Client: A tryptophan on a loop stands out at this site on a bacterial glutaredoxin, alongside a strand and a helical surface bearing glutamates. I have a nanobody aimed there.

Target: MSDVKERIEKILEEHKAVLFMKGTPSFPQCGFSMRASAILQELGADYFAVDVLEDPEIREGIKVFGNWPTIPQLYVNKELLGGSDILMEMFETGELKAALEA

Starting nanobody: EVQLVESGGGLVQAGGSLRLSCAASGSIEGIFLQRWYRQAPGKQRELVASIIKSGVEFYVDSVKGRFTISRDNAENTLYLQMNSLKPEDTAVYYCWDREKREPATEYWGQGTQVTVSS

Computed backbone of the complex, before any changes:
Amino acid sequence: MSDVKERIEKILEEHKAVLFMKGTPSFPQCGFSMRASAILQELGADYFAVDVLEDPEIREGIKVFGNWPTIPQLYVNKELLGGSDILMEMFETGELKAALEA
Amino acid sequence: EVQLVESGGGLVQAGGSLRLSCAASGSIEGIFLQRWYRQAPGKQRELVASIIKSGVEFYVDSVKGRFTISRDNAENTLYLQMNSLKPEDTAVYYCWDREKREPATEYWGQGTQVTVSS
């Protein structure tokens, strides 16, 4: 398909958990990305963060790849789990912790 | 608009099985997270199982190994296979769908009764 799809697939192959976000966990650039990274930190998750502001092709490509219109996006075992609001909901129920441990 | 209709409930003896279905009608574009909830008399509604569009499944501890959530995308139908049923599984079971957009609309079914006799 496109080079960006293959780049995304490689990232997902190399890391069990990947968060595509605006900014970094240390310096998030939007509230949705900040909330997503804070949730993962609270759970003690080992994850790889991709700052989409540094890579416009990834930024647009990940929306097509995940068929999900917004940033952030969390992937675990190559599968999209959701964005900020869904991740908060899954965190509160225990759904997210279970998915990260699977 | 999405309308959800549950079916497959009924009376079953402990140890038995039931398969619940939740058929969606209308447009299902944008649905991303789907759940089964249950509510026993006098208790709060509780999450039972969920599945996201990618296929990741979640189960609460009380049903792990006994219940299986699944989806038939061609028929727009969500299933809950319930095995090794116990009297404490007695409840009205509801399906629930959520759009992937934020903020999103939630859709609820009317519920189907499951009664497990000892």

How does it sit?

Consultant: Every structure and binding outcome here is a computational estimate, with nothing measured. Numbering runs sequentially along each chain, with no antibody scheme. The nanobody's Arg35 and Ser50 meet target Glu95, and its Arg98 pairs with target Glu89. Its Phe32 lies against target Leu80, Leu81 and Ile86, while its Lys100 rests on that tryptophan, Trp68. Each round mutates the nanobody and is compared with the running best, initially your starting sequence.

Client: What does Ser50Lys do in CDR2?

Consultant: Predicted affinity decreases sharply. Serine donates a hydrogen bond to target Glu95, whereas the lysine variant has no reliable docked structure. A positive charge sounds attractive beside glutamate, but lysine is probably too long for this spot.

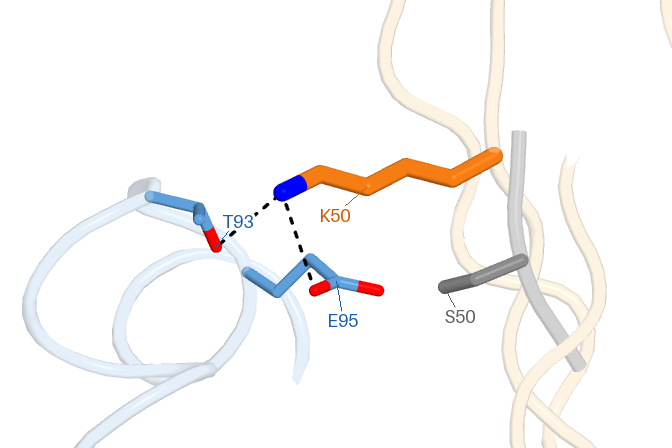
Ser50Lys is shown near target Thr93 and Glu95, with the old side chain gray, the new one orange and target residues blue. The close-ups each come from a single predicted structure, whose polar contacts are dashed; the discussion ignores those that don't recur across predictions.

Client: And Ile52Val/Val56Ile/Phe58Asn, all in CDR2?

Consultant: That variant is predicted to bind much worse, and its placement is uncertain. Ile52 and Val56 only graze the target, while Phe58 covers target Gly94 and Glu95. Losing the ring is a plausible cause, though the mutations aren't separated.

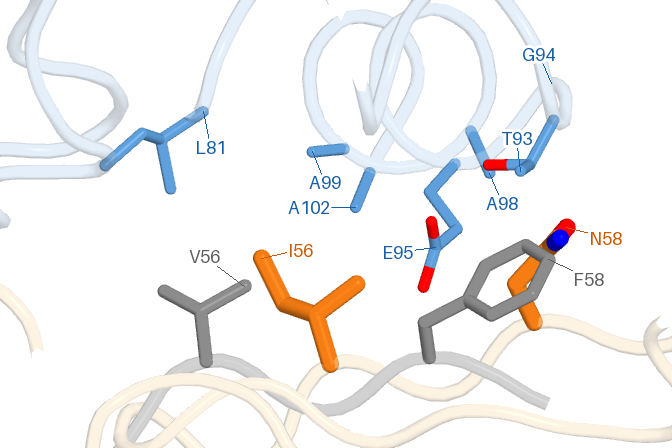
Phe58Asn and Val56Ile appear with target residues including Gly94, Glu95 and Ala99.

Client: What about Arg35Ile in CDR1?

Consultant: It is computed to be highly unfavorable. Arginine forms a salt bridge with target Glu95, which a short hydrocarbon cannot replace, and no convincing complex emerges.

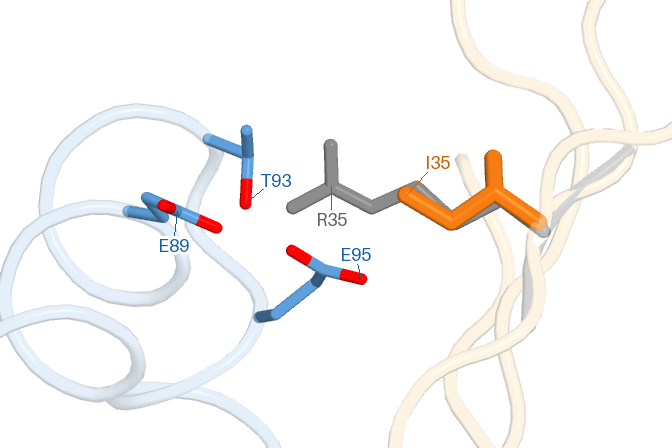
Arg35Ile is laid onto the earlier pose beside target Glu89, Thr93 and Glu95.

Client: How does Leu33Ile/Phe58Leu fare?

Consultant: It underperforms in silico, without a dependable binding position. Leu33 in CDR1 only brushes target Ile86. Leucine at 58 stays hydrophobic but lacks the flat face that lay over target Gly94 and Glu95, although either mutation could be responsible.

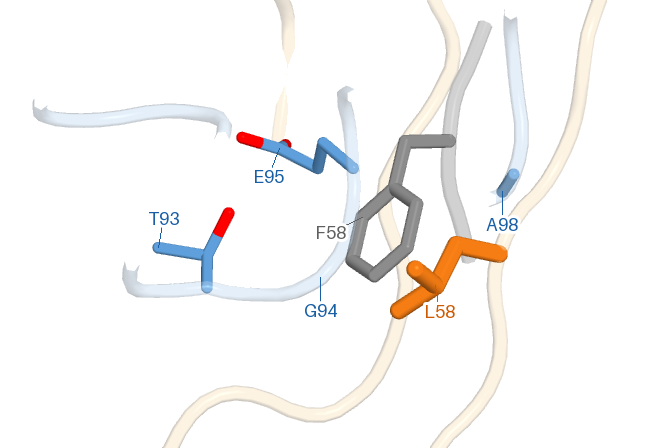
Phe58Leu is shown with target Thr93, Gly94, Glu95 and Ala98.

Client: And Phe58Pro alone?

Consultant: It is predicted to bind worse, again with no trustworthy pose. Proline can't reach across target Gly94 and Glu95 as phenylalanine does, and it may also distort the nanobody's backbone.

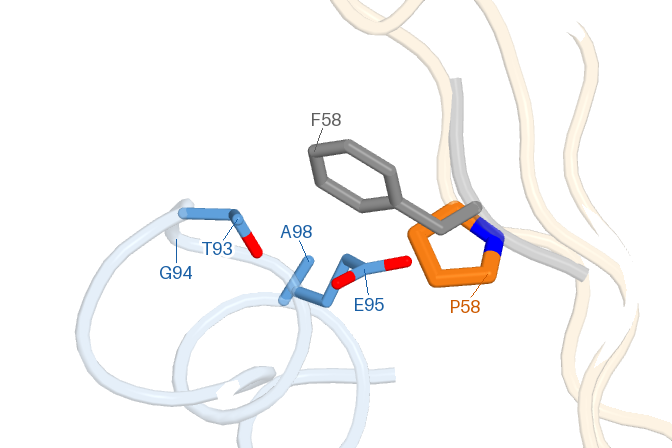
Phe58Pro is overlaid on the earlier pose near target Gly94 and Glu95.

Client: What happens with Phe58Tyr/Lys100Leu?

Consultant: Predicted affinity is essentially unchanged. Tyrosine keeps the ring's packing and adds a hydrogen bond to the backbone of target Thr93. In CDR3, Leu100 retains the contact with target Trp68 and also reaches Leu80. These additions bring no net gain, so the starting design remains the running best.

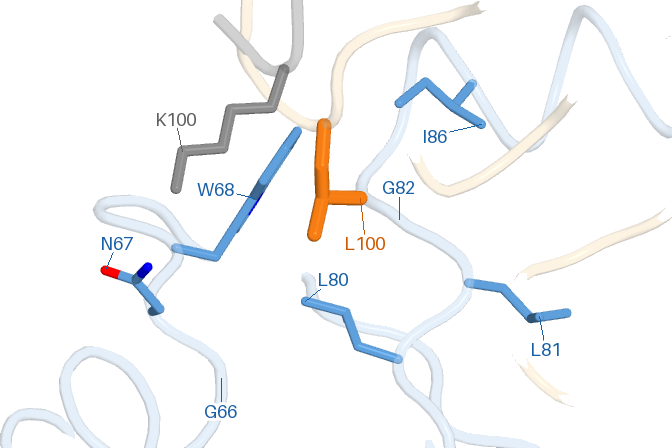
Lys100Leu appears among target residues including Trp68, Leu80 and Ile86.

Client: What does Arg101Asn do in CDR3?

Consultant: Predicted affinity increases greatly, making this the running best. Arginine has no consistent target contact, and asparagine only skims target Trp68 and Ile86. However, neighboring Lys100 gains a hydrogen bond to the backbone of target Leu80. The smaller residue may let the loop settle, since its own contacts hardly explain the gain.

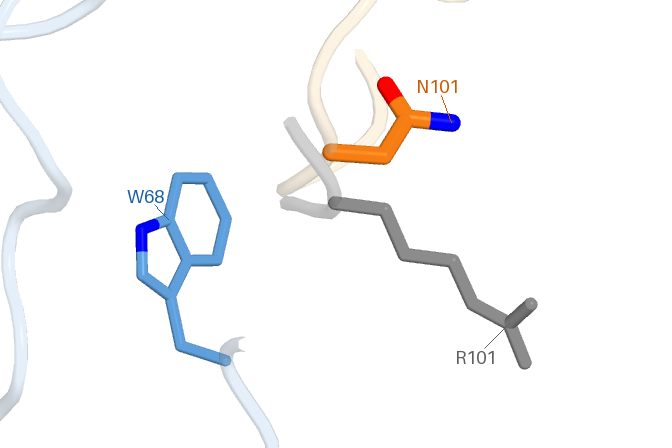
Arg101Asn is shown near target Trp68, with the old binder laid onto the new pose.

Client: With Asn101 in place, how about Phe32Asn in CDR1?

Consultant: It is predicted to be harmful. Phenylalanine now packs against target Leu81 and Met90, and asparagine trades that for a hydrogen bond to the Leu81 backbone. The nanobody's Lys100 also loses its hold on target Leu80. In this setting, the polar contact apparently doesn't repay the lost hydrophobic cover.

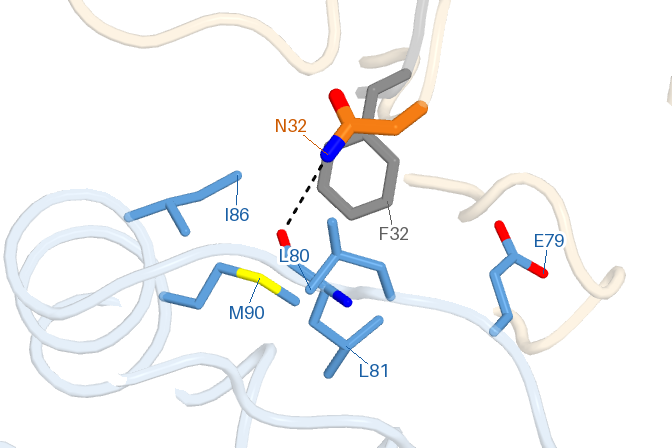
Phe32Asn is shown with target residues including Leu80, Leu81 and Met90.

Client: And Phe32Val/Arg35Asn/Phe58Leu?

Consultant: The combination falls far behind in silico and can't be placed reliably. It removes the rings lying on target Leu81 and Gly94, along with the salt bridge to target Glu95. The blame can't be apportioned, though arginine's loss was already costly alone.

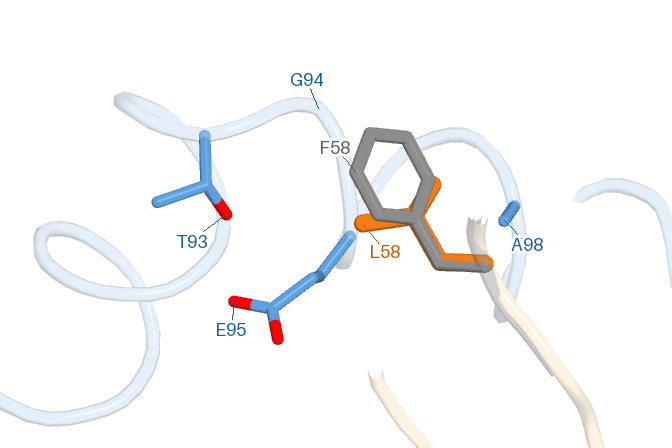
Phe58Leu is laid onto the earlier pose by target Thr93, Gly94 and Glu95.

Client: What about Asn101Ser/Glu102Gln in CDR3?

Consultant: This pair is predicted to bind much worse. Glu102 packs against target Trp68 and Asp85 and hydrogen bonds to the Asp85 backbone, despite their like charges. Glutamine removes that repulsion but only grazes the target, and Ser101 makes no lasting contact. Lys100's bond to target Leu80 disappears too, suggesting that the loop shifts unfavorably.

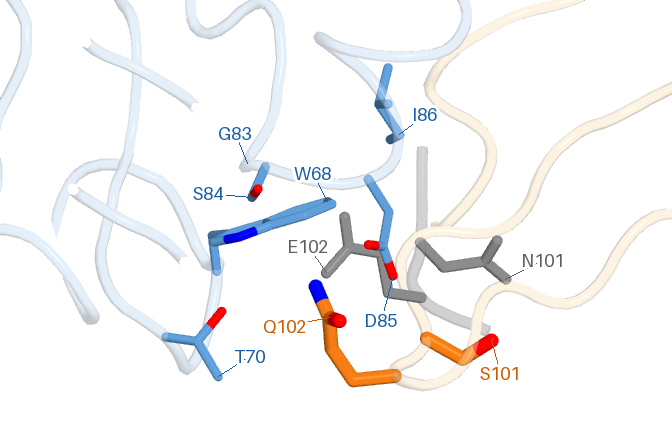
Glu102Gln and Asn101Ser appear with target residues including Trp68, Thr70 and Asp85.

Client: How does Phe58His/Lys100Leu do?

Consultant: It outperforms the running best in silico, and both mutations are carried forward. Histidine preserves the packing on target Gly94 and Glu95 and hydrogen bonds to the Thr93 backbone. Leucine gives up lysine's hydrogen bond but stays against target Trp68 and Leu80, which suit a nonpolar side chain. The nanobody's Val56 also gains contact with target Ala98. Neither mutation earns sole credit, and the earlier tyrosine version lacked Asn101, so it isn't a clean comparison.

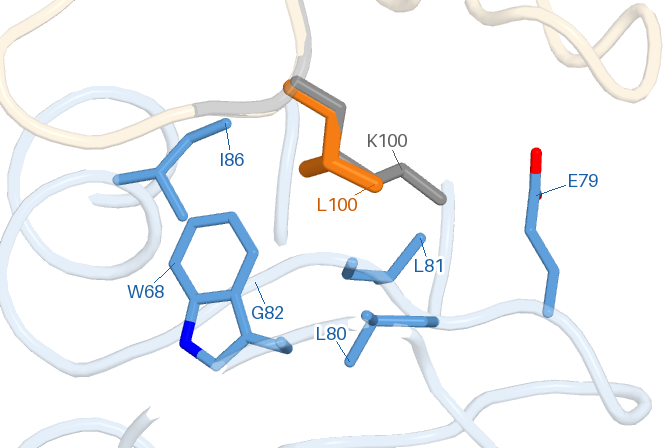
Lys100Leu is shown with target residues including Trp68, Leu80 and Leu81.

Client: What comes of Phe32Tyr/Lys53Arg?

Consultant: Predicted affinity drops steeply. Phe32 packs on target Leu81 and Ile86 in the running best, but tyrosine scarcely reaches Leu81. Either residue at 53, in CDR2, just brushes target Glu79. The nanobody's Glu102 also loses its contacts with target Asp85. The added hydroxyl may fit poorly here, but it isn't tested alone.

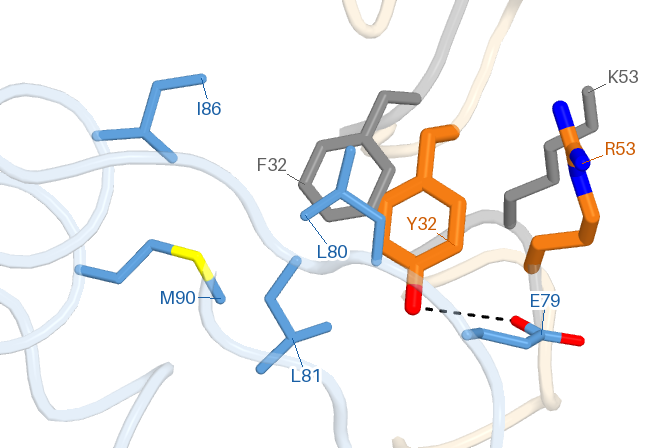
Phe32Tyr and Lys53Arg appear with target residues including Glu79, Leu81 and Ile86.

Client: And Phe32Asn/Ile52Phe/Pro103Gly?

Consultant: Together they are predicted to bind better and become the running best. Asn32 again swaps packing for a hydrogen bond to the backbone of target Leu81. Where Ile52 made only glancing contact, phenylalanine packs against target Leu81, Met90, Glu95 and Ala99. Gly103 lightly touches target Trp68 and Pro69, which proline didn't steadily reach.

Elsewhere, the nanobody's Asn101 and Glu102 form hydrogen bonds with target Asn67, and Arg35 adds a salt bridge to target Glu89, though Ser54 loses its bonds to target Glu79. Phe52 may supply the hydrophobic cover that Asn32 alone lacked, while glycine may free CDR3, but both are inferences from a combined change.

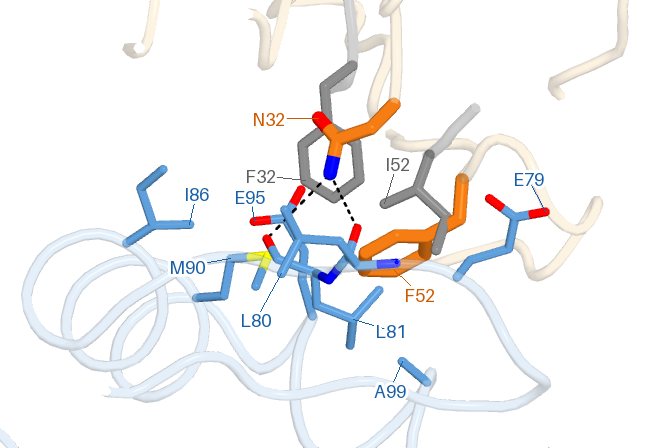
Ile52Phe and Phe32Asn are shown with target residues including Leu81, Met90, Glu95 and Ala99.

Client: On that design, what does Arg35His/Lys53Asn/Ala104Pro do?

Consultant: It is computed to be strongly unfavorable, with no credible docking. Lys53 and Ala104 have only marginal contacts, whereas Arg35 bridges target Glu89 and Glu95. Losing arginine is the likeliest cause, though proline could also disturb CDR3.

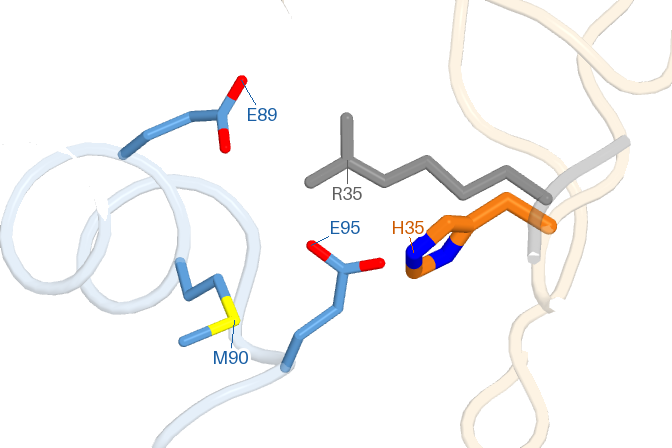
Arg35His is overlaid on the earlier pose with target Glu89, Met90 and Glu95.

Client: What about Gly103Leu?

Consultant: Predicted affinity decreases. Leucine finds no steady contact where glycine skimmed target Trp68 and Pro69. The nanobody's Glu102 gains packing on Pro69, but both it and Asn101 lose their hydrogen bonds to target Asn67. Glycine probably permits the loop shape those bonds need.

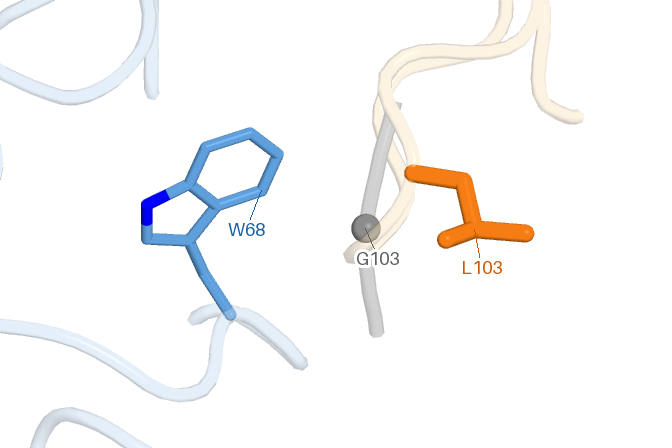
Gly103Leu is shown near target Trp68.

Client: And Arg35His by itself?

Consultant: It is predicted to bind far worse, and the pose is unresolved, so this mutation suffices for a large loss. Histidine is shorter than arginine and mostly neutral, which makes it a poor substitute between target Glu89 and Glu95.

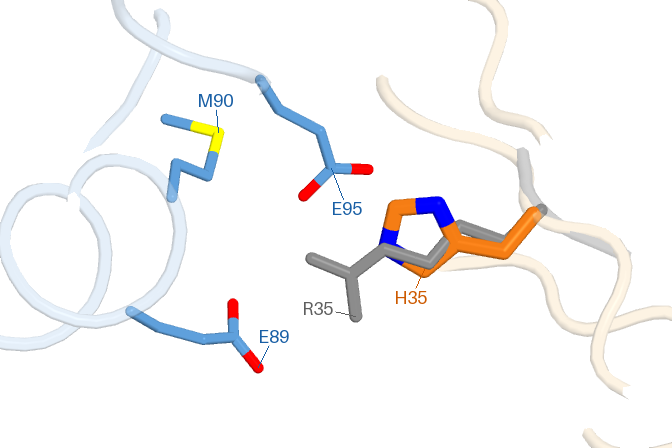
Arg35His is laid onto the earlier pose beside target Glu89, Met90 and Glu95.

Client: How does Arg35Tyr/His58Asn fare?

Consultant: It underperforms badly in silico, yielding no reliable complex. Tyrosine has length but no positive charge for target Glu89 and Glu95. Asparagine removes the ring that covers target Gly94 and bonds to the Thr93 backbone. Both may contribute.

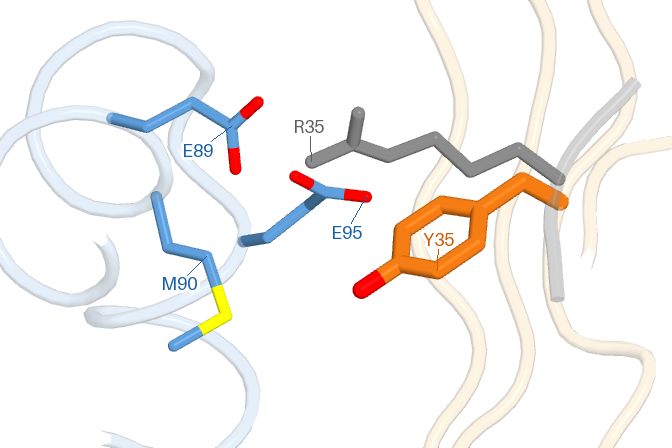
Arg35Tyr is placed on the earlier pose near target Glu89, Met90 and Glu95.

Client: What about Leu33Arg/Ser50Lys/Val56Tyr?

Consultant: That set is predicted to be very harmful, and its binding position is uncertain. Leu33 grazes target Met90 and Glu95, Ser50 hydrogen bonds to Glu95, and Val56 fits against target Ala98 and Ala102. Each replacement is larger, so crowding is plausible, and Ser50Lys was already damaging alone.

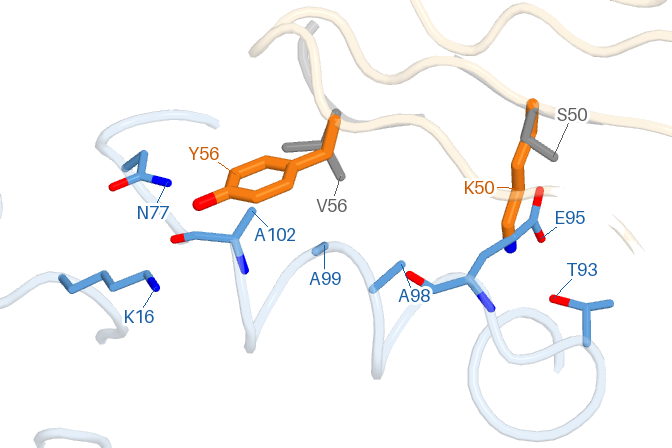
Val56Tyr and Ser50Lys are laid onto the earlier pose with target residues including Glu95, Ala98 and Ala102.

Client: And Glu102Leu?

Consultant: It is predicted to be harmless but no improvement, so glutamate stays. The hydrogen bond to target Asn67 runs from backbone to backbone and survives the swap, while leucine adds some packing on Asn67. The charge seems dispensable in this loop arrangement.

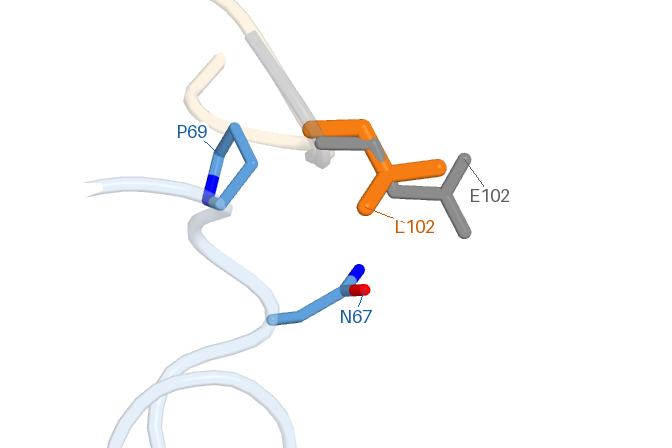
Glu102Leu is shown with target Asn67 and Pro69.

Client: Which design comes out best overall?

Consultant: The one carrying Phe32Asn/Ile52Phe/Phe58His/Lys100Leu/Arg101Asn/Pro103Gly. It is predicted to bind far better than the start, with a confidently modelled interface.

Final nanobody: EVQLVESGGGLVQAGGSLRLSCAASGSIEGINLQRWYRQAPGKQRELVASIFKSGVEHYVDSVKGRFTISRDNAENTLYLQMNSLKPEDTAVYYCWDRELNEGATEYWGQGTQVTVSS

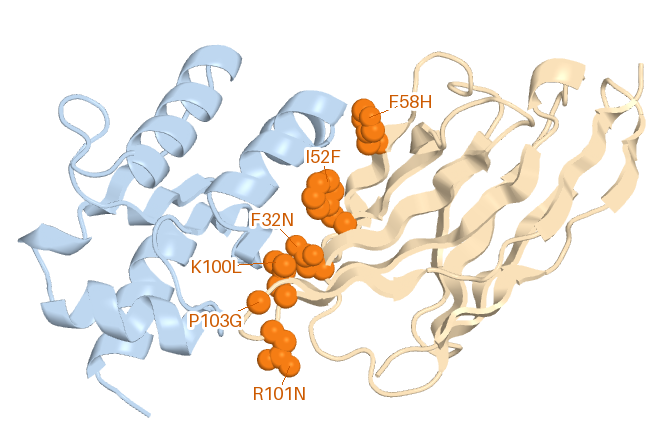
The whole final complex is shown with the target pale blue, the binder pale orange and side chains that differ from the start as orange spheres.

Client: So what does this target want from a binder?

Consultant: The predictions favor long, positive side chains facing target Glu89 and Glu95. Nanobody Arg35 reaches both, and every variant replacing it has much lower predicted affinity. Arg98 also pairs with Glu89, though it is never varied. Position 50 appears to need a small hydrogen bond donor such as serine.

Around those charges, they favor a flat ring at 58 over target Gly94 and Glu95, with histidine also reaching the Thr93 backbone. Target Leu81 and Met90 seem to want hydrophobic cover, supplied by Phe32 or, in the best design, by Phe52 with Asn32 bonding to the backbone. Val56 suits the target's helical alanines, and Leu100 suits target Trp68 and Leu80. In CDR3, Asn101 and Gly103 are favored, apparently letting the loop meet target Asn67, while position 102 then tolerates glutamate or leucine.

The predictions argue against replacing Arg35, putting lysine at 50, dropping the aromatic ring at 58, placing leucine at 103, or removing Phe32 without other cover for the hydrophobic patch.